Client: The target is a clan AA aspartic protease from Methanomicrobia: MIEGFVNDGLEPMVELELITEGETEKIFAVVDTGFNGHLCLAENQIDKMDLTYVGTDLFELGNGEVVENDVFSGRIIFDERECDVLTIISTSPDVLIGTSLLKTKTFLVDFVDRKVRIKDKEARQ

The starting binder is a nanobody, with residues numbered sequentially along each chain: QVQLQESGGGLVQAGGSLRLSCAASGNIDSIILTGWYRQAPGKEREFVAGIHGGGTFYADSVKGRFTISRDNAKNTVYLQMNSLKPEDTAVYYCAALDDDDLKWYWGQGTQVTVSS

Structure prediction before any mutation:
Amino acid sequence: MIEGFVNDGLEPMVELELITEGETEKIFAVVDTGFNGHLCLAENQIDKMDLTYVGTDLFELGNGEVVENDVFSGRIIFDERECDVLTIISTSPDVLIGTSLLKTKTFLVDFVDRKVRIKDKEARQ
Amino acid sequence: QVQLQESGGGLVQAGGSLRLSCAASGNIDSIILTGWYRQAPGKEREFVAGIHGGGTFYADSVKGRFTISRDNAKNTVYLQMNSLKPEDTAVYYCAALDDDDLKWYWGQGTQVTVSS
Repeated sequence: MIEGFVNDGLEPMVELELITEGETEKIFAVVDTGFNGHLCLAENQIDKMDLTYVGTDLFELGNGEVVENDVFSGRIIFDERECDVLTIISTSPDVLIGTSLLKTKTFLVDFVDRKVRIKDKEARQ
Repeated sequence: QVQLQESGGGLVQAGGSLRLSCAASGNIDSIILTGWYRQAPGKEREFVAGIHGGGTFYADSVKGRFTISRDNAKNTVYLQMNSLKPEDTAVYYCAALDDDDLKWYWGQGTQVTVSS
């Protein structure tokens, strides 16, 4: 189970660990249900993760424009599990977690108590 | 679980051609990327070519010489390697990323040797 918070900008935030050279570094990411990928790294975070180029993919922007972006493979710890993920790199300062990391999980956001929870479906036992 | 089996490696003279095959089996429905990687002795493994969705992607060193393709009926990805150079000598690995368990799966590799 992951516990997080809603920030002052009303964005759901969770912690994940980026893996580089056998070390880990904890960062906060925005959970973005409008993003269908695994991860979108901020440019200033790329040194905190071992990245391997794996190709280019097409992305549609909010204005309908289609752009190509380089895709990298990297390794994170998410929900206490080491994961191989695909990531793009953005000039935005935000790190995003997409719905592909949430496929098997429940995602709860409480805007009153400012709490976020991500857990496996079976956690209710 | 995904199993990958490479074939088609061998010894070829410079300027020659080889076609590598990567047959996938097991729980393959959630594979989102299949690619070819290579590793020469004493060097790091490097990306060669990949196929993701409807797109194909190539390292700069192989563009125009190598072509990746897929036969969905056979669950097989191919790498056609033309105009081979001694620098292309390496073990070639097939790899696939499974989106359900978030893991890379690798084949055992196939040796490609290009003699001058």

Consultant: None of these binders has been made or assayed, so every structure and outcome is a prediction.

Client: The first mutation is L102->I, in the binder's CDR3 loop. L102 rests against the target's H38, C83 and L101 and shares a backbone-to-backbone hydrogen bond with D84. Is the mutant predicted to bind better?

Consultant: No, predicted binding is worse, and the starting design remains the parent. The mutant has no reliable placement on the target. Isoleucine is similarly hydrophobic but branches closer to the backbone, so the site may be sensitive to shape.

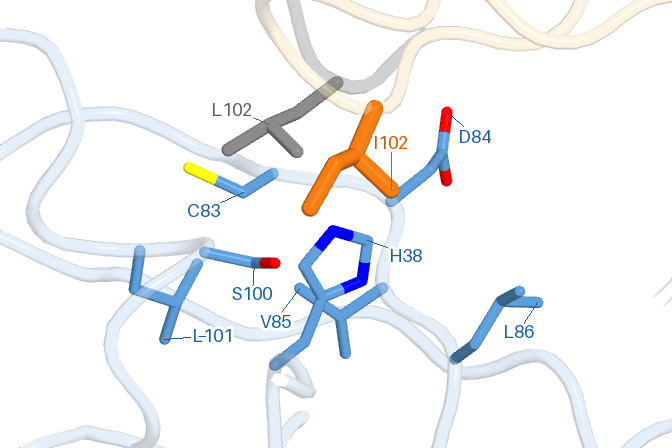
L102->I overlaid on the parent's pose, with the old side chain gray, the new one orange, and target residues including H38, C83 and L101 blue. These views use one predicted model apiece and draw its polar contacts as dashes; a bond that most other predictions lack is treated as absent in the text.

Client: D99, also in CDR3, hydrogen-bonds to the target's H38 and forms a salt bridge with its K103. Could D99->R cost the binder some of its predicted grip?

Consultant: Yes, the modelled grip loosens, so D99 stays. The new contacts are uncertain, but reversing the charge probably replaces attraction to the target's lysine with repulsion.

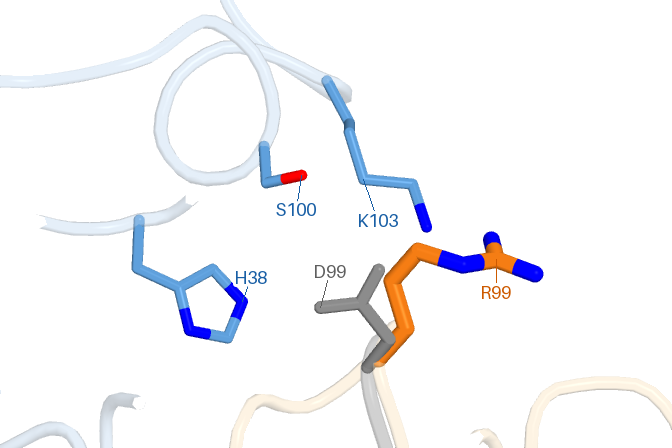
D99->R overlaid on the parent's pose, with target H38, S100 and K103.

Client: Take that same aspartate, paired with target H38 and K103, and determine whether predicted binding rises after D99->F.

Consultant: No, it is predicted to fall, and no dependable complex emerges. Phenylalanine is neutral, which suggests that losing the carboxylate's polar interactions is costly even without adding a positive charge.

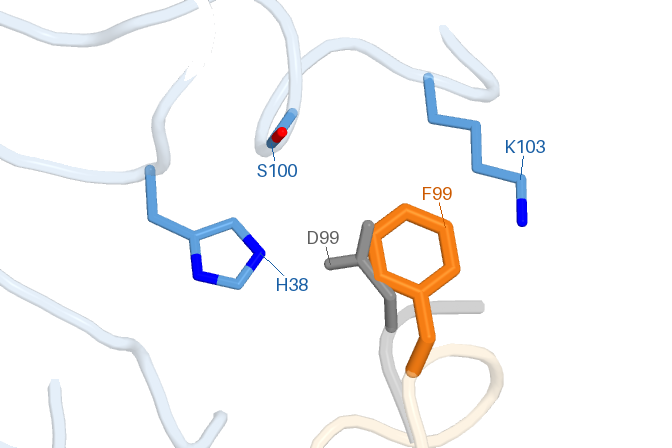
D99->F beside target H38, S100 and K103.

Client: Back at the binder's L102, which touches target H38, C83 and L101, explain what L102->K does to binding.

Consultant: It impairs predicted binding, and leucine is kept. Where this mutant would sit is unclear. Lysine likely brings a charge into a largely nonpolar patch, where little would repay it for shedding water.

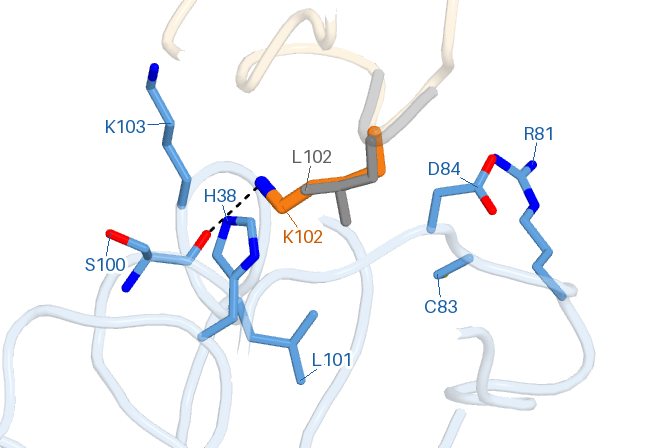
L102->K among target residues including H38, R81, C83 and L101.

Client: L102->D puts the opposite charge in place of that leucine, next to target C83 and L101. Is the binder expected to bind better with it?

Consultant: No, it is expected to bind worse, with no trustworthy arrangement to inspect. Since both charges do poorly, the likelier problem is the loss of leucine's hydrophobic fit.

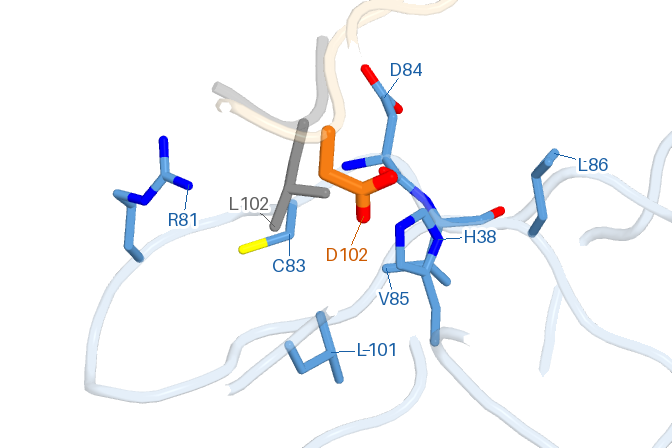
L102->D superimposed on the parent's pose, near target H38, C83, D84 and L101.

Client: Could L102->R, at the same contact with target H38, C83 and L101, weaken the modelled grip?

Consultant: Yes, the grip loosens in the prediction, and the parent is unchanged. New contacts can't be assigned with confidence. Arginine's long chain and charged tip presumably make a poor substitute for a compact nonpolar group.

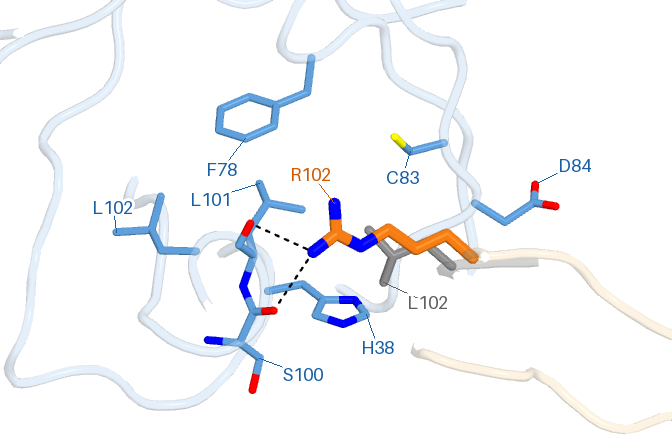
L102->R with target residues including H38, F78, C83 and L101.

Client: Further along CDR3, W104 lies against target S73 and D84, with a hydrogen bond to S73 and a backbone hydrogen bond to D84. Determine whether computed binding rises after W104->L.

Consultant: Yes, computed binding rises, and this mutant becomes the parent. Leucine gives up S73 but keeps the packing and backbone bond with D84, while the binder's H52 gains contact with target V71. The smaller side chain may let the binder settle more comfortably.

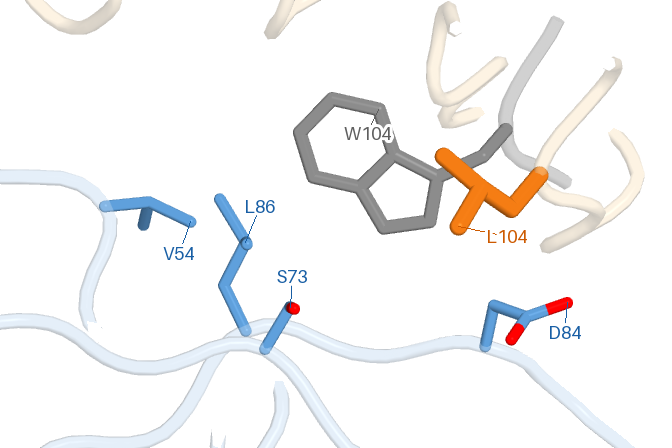
W104->L alongside target V54, S73, D84 and L86.

Client: That new L104 touches target D84 and bonds to it through the backbone. Explain what L104->P does to binding.

Consultant: It greatly impairs predicted binding, so L104 stays. No convincing bound structure appears. Proline lacks a backbone amide hydrogen and restricts the chain's shape, either of which could disrupt the bond to D84.

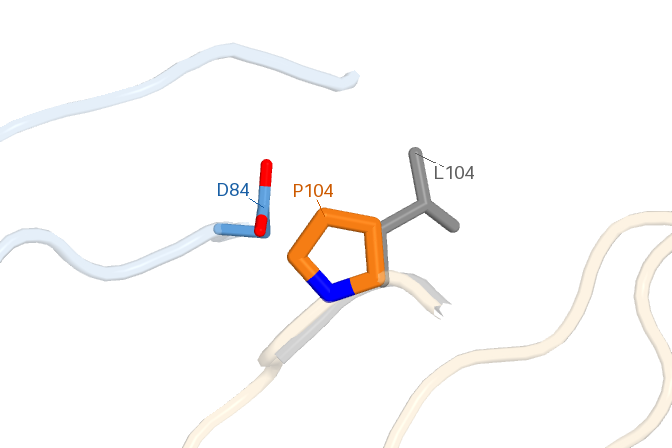
L104->P overlaid on the parent's pose, beside target D84.

Client: With D99->W replacing the binder's partner for target H38 and K103, is predicted binding better?

Consultant: No, it is predicted to be far worse. The placement is too uncertain to give contacts, but tryptophan cannot form the salt bridge, and its bulk may be hard to accommodate at this polar site.

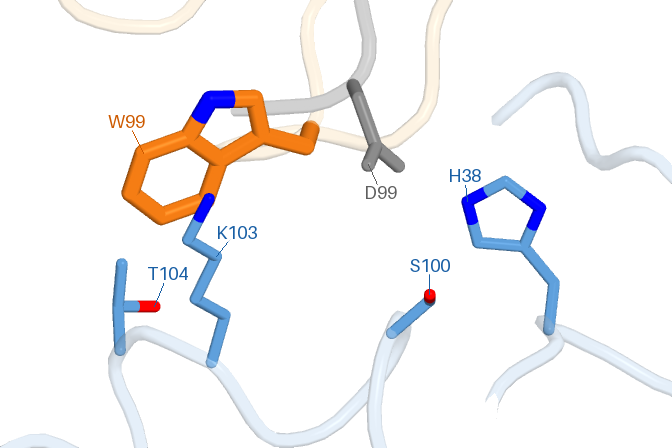
D99->W with target H38, S100, K103 and T104.

Client: In the current parent, H52 of CDR2 sits against target D57, V71 and L86. Could H52->L cost the binder some of its expected grip?

Consultant: No, the predicted grip tightens considerably, making this the new parent. L52 nestles against target V54, G55 and V71, although the binder's F57 loses contact with V54. The two valines probably suit a nonpolar leucine better than a polar histidine.

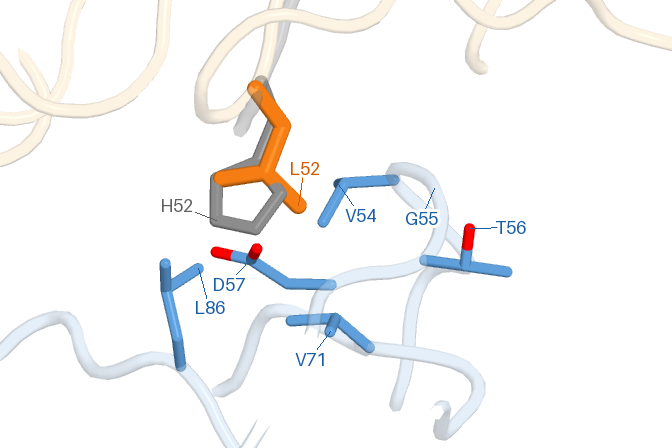
H52->L amid target residues including V54, G55, D57 and V71.

Client: In this parent, D99 still bonds to target H38 and K103. Determine whether predicted binding rises after D99->R here.

Consultant: No, it falls steeply in the prediction, again without a credible complex. The gains elsewhere apparently cannot offset a charge reversal facing the target's lysine, and D99 is retained.

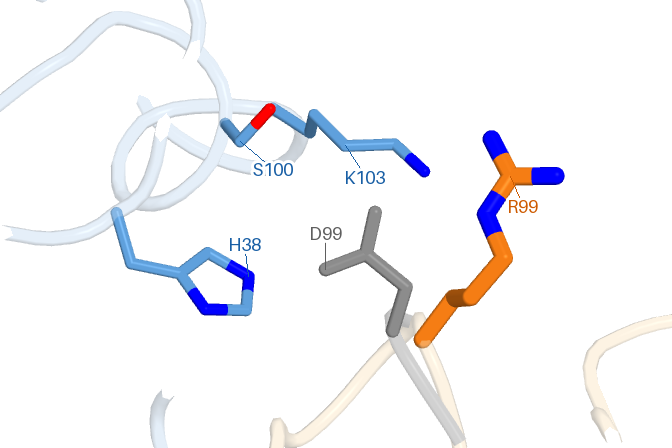
D99->R superimposed on the parent's pose, near target H38, S100 and K103.

Client: L97 in CDR3 leans on target D84 and L86. Explain what L97->F does to binding.

Consultant: It enhances predicted binding and is carried forward. F97 keeps both contacts and adds target H38 and V85, while the binder's framework Y37 gains a hydrogen bond to the backbone of target Y53. In exchange, the binder's L52 loses target V54, its L102 loses target H38, and its D101 loses a backbone hydrogen bond to target R81. The broad ring likely covers enough extra surface along the target's strand to outweigh those losses.

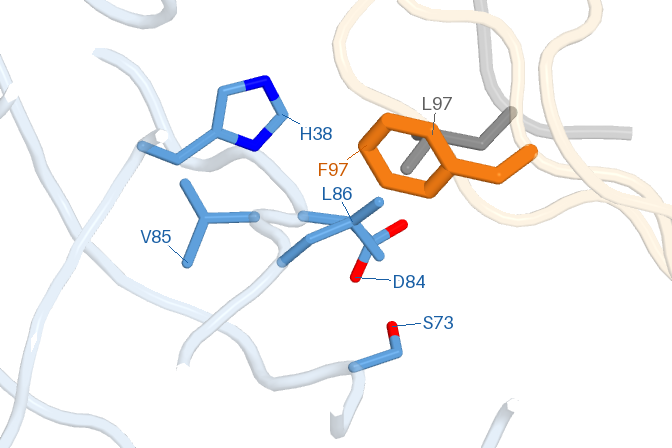
L97->F with target H38, S73, D84, V85 and L86.

Client: The binder's L104 has its packing and backbone bond with target D84. Is binding predicted to be better with L104->Y?

Consultant: No, the prediction is far worse, so leucine stays. Tyrosine keeps both interactions and reaches target S73, and the binder's L102 picks up target L101. However, the binder's Y37 loses its contact with target T52 and its bond to Y53. As tryptophan also trails leucine here, a large aromatic may shift the binder at the expense of contacts elsewhere.

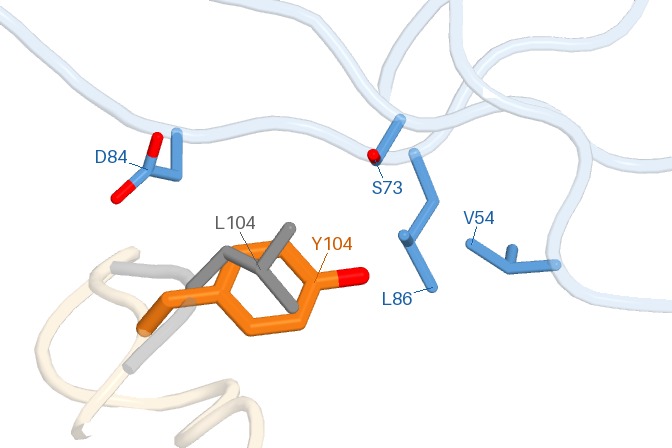
L104->Y beside target V54, S73, D84 and L86.

Client: The binder's own K103, in CDR3, only grazes target D84. Could K103->R loosen the predicted grip?

Consultant: No, the modelled grip stays about as before, and the parent keeps lysine. Arginine makes just as little contact with D84, so swapping one positive side chain for another probably changes little that the target encounters.

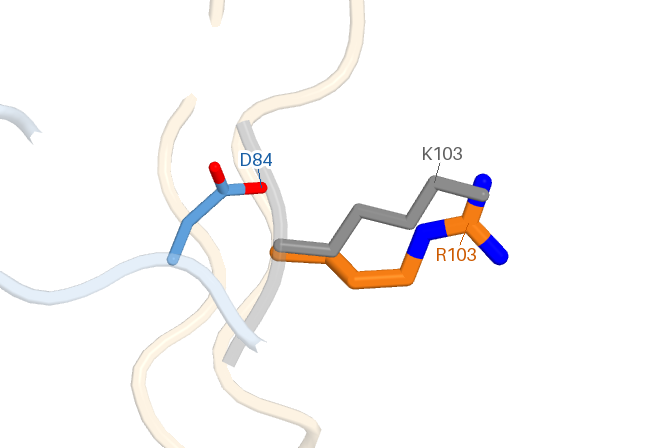
The binder's K103->R with target D84.

Client: Return to L104, with its packing and backbone bond to target D84. Determine whether computed binding rises after L104->P in the present parent.

Consultant: No, computed binding drops sharply, and the mutation is set aside. Once more the binder can't be placed reliably, consistent with this position needing a backbone that proline cannot supply.

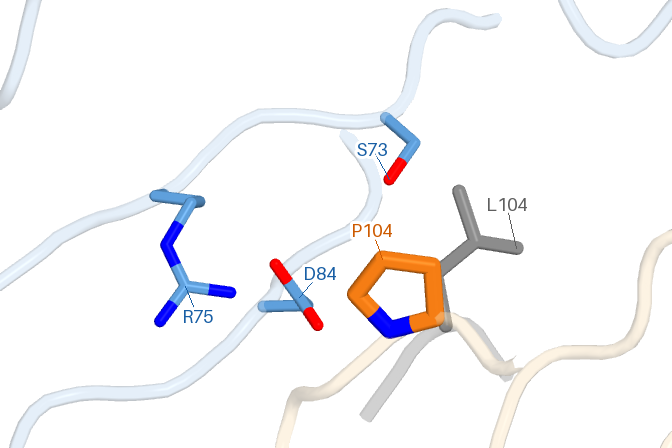
L104->P overlaid on the parent's pose, with target S73, R75 and D84.

Client: F57 in CDR2 lies over target G55 and T56. Explain what F57->L does to binding.

Consultant: It leaves predicted binding essentially unchanged, and the parent stands. Leucine touches target Y53 and G55, trading one neighbour for another, which suggests that the aromatic ring is dispensable.

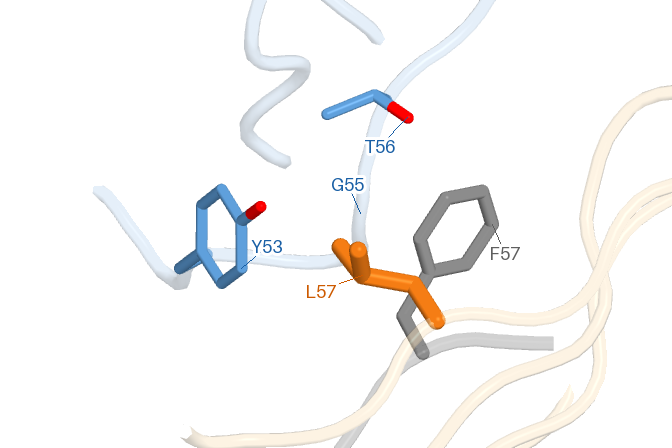
F57->L next to target Y53, G55 and T56.

Client: And with F57->T, replacing that same ring over target G55 and T56, is the binder expected to bind better?

Consultant: Yes, predicted binding is better, and threonine is adopted. T57 touches target Y53 and G55 and hydrogen-bonds to the backbone of T56, while the binder's L52 loses contact with G55. Leucine at 57 reaches the same two residues without a gain, so the hydrogen bond is the likely advantage.

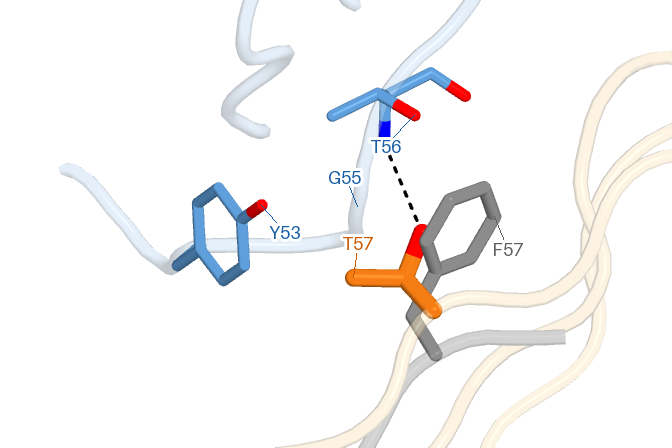
F57->T next to target Y53, G55 and T56.

Client: Which design comes out best overall?

Consultant: The one combining W104->L, H52->L, L97->F and F57->T. It is predicted to bind far better than the start, with a confidently modelled interface. Its sequence is: QVQLQESGGGLVQAGGSLRLSCAASGNIDSIILTGWYRQAPGKEREFVAGILGGGTTYADSVKGRFTISRDNAKNTVYLQMNSLKPEDTAVYYCAAFDDDDLKLYWGQGTQVTVSS

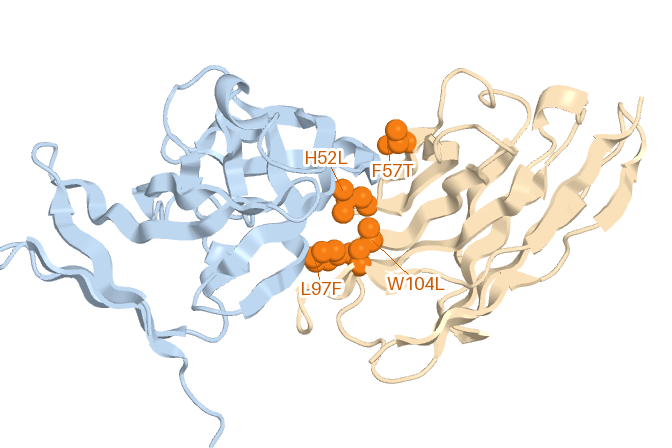
The whole final complex, with the target pale blue, the binder pale orange, and side chains that differ from the start as orange spheres.

Client: So what does this target want from a binder?

Consultant: The predictions favor well-fitted nonpolar side chains along its strands, supported by backbone hydrogen bonds. Around the target's C83 to L86 strand, that means phenylalanine at binder position 97 and leucines at 102 and 104, both of which make backbone bonds to D84. Nearby, they favor aspartate at 99, facing target H38 and K103. The binder's D100 also forms a salt bridge with that lysine, though no mutant probes its importance.

Around the target's T52 to D57 strand, they favor leucine at binder position 52, which touches D57 and V71 in the final model, and a small hydrogen-bonding threonine at 57. The binder's L33, Y37 and F47 also meet this strand, and its I32 touches target L86, but their preferences are unexplored.

The predictions argue against positive or aromatic residues at binder position 99, charged residues or isoleucine at 102, and proline or large aromatics at 104. They favor judging a side chain by how the whole interface fits, since an extra local contact can come with losses elsewhere.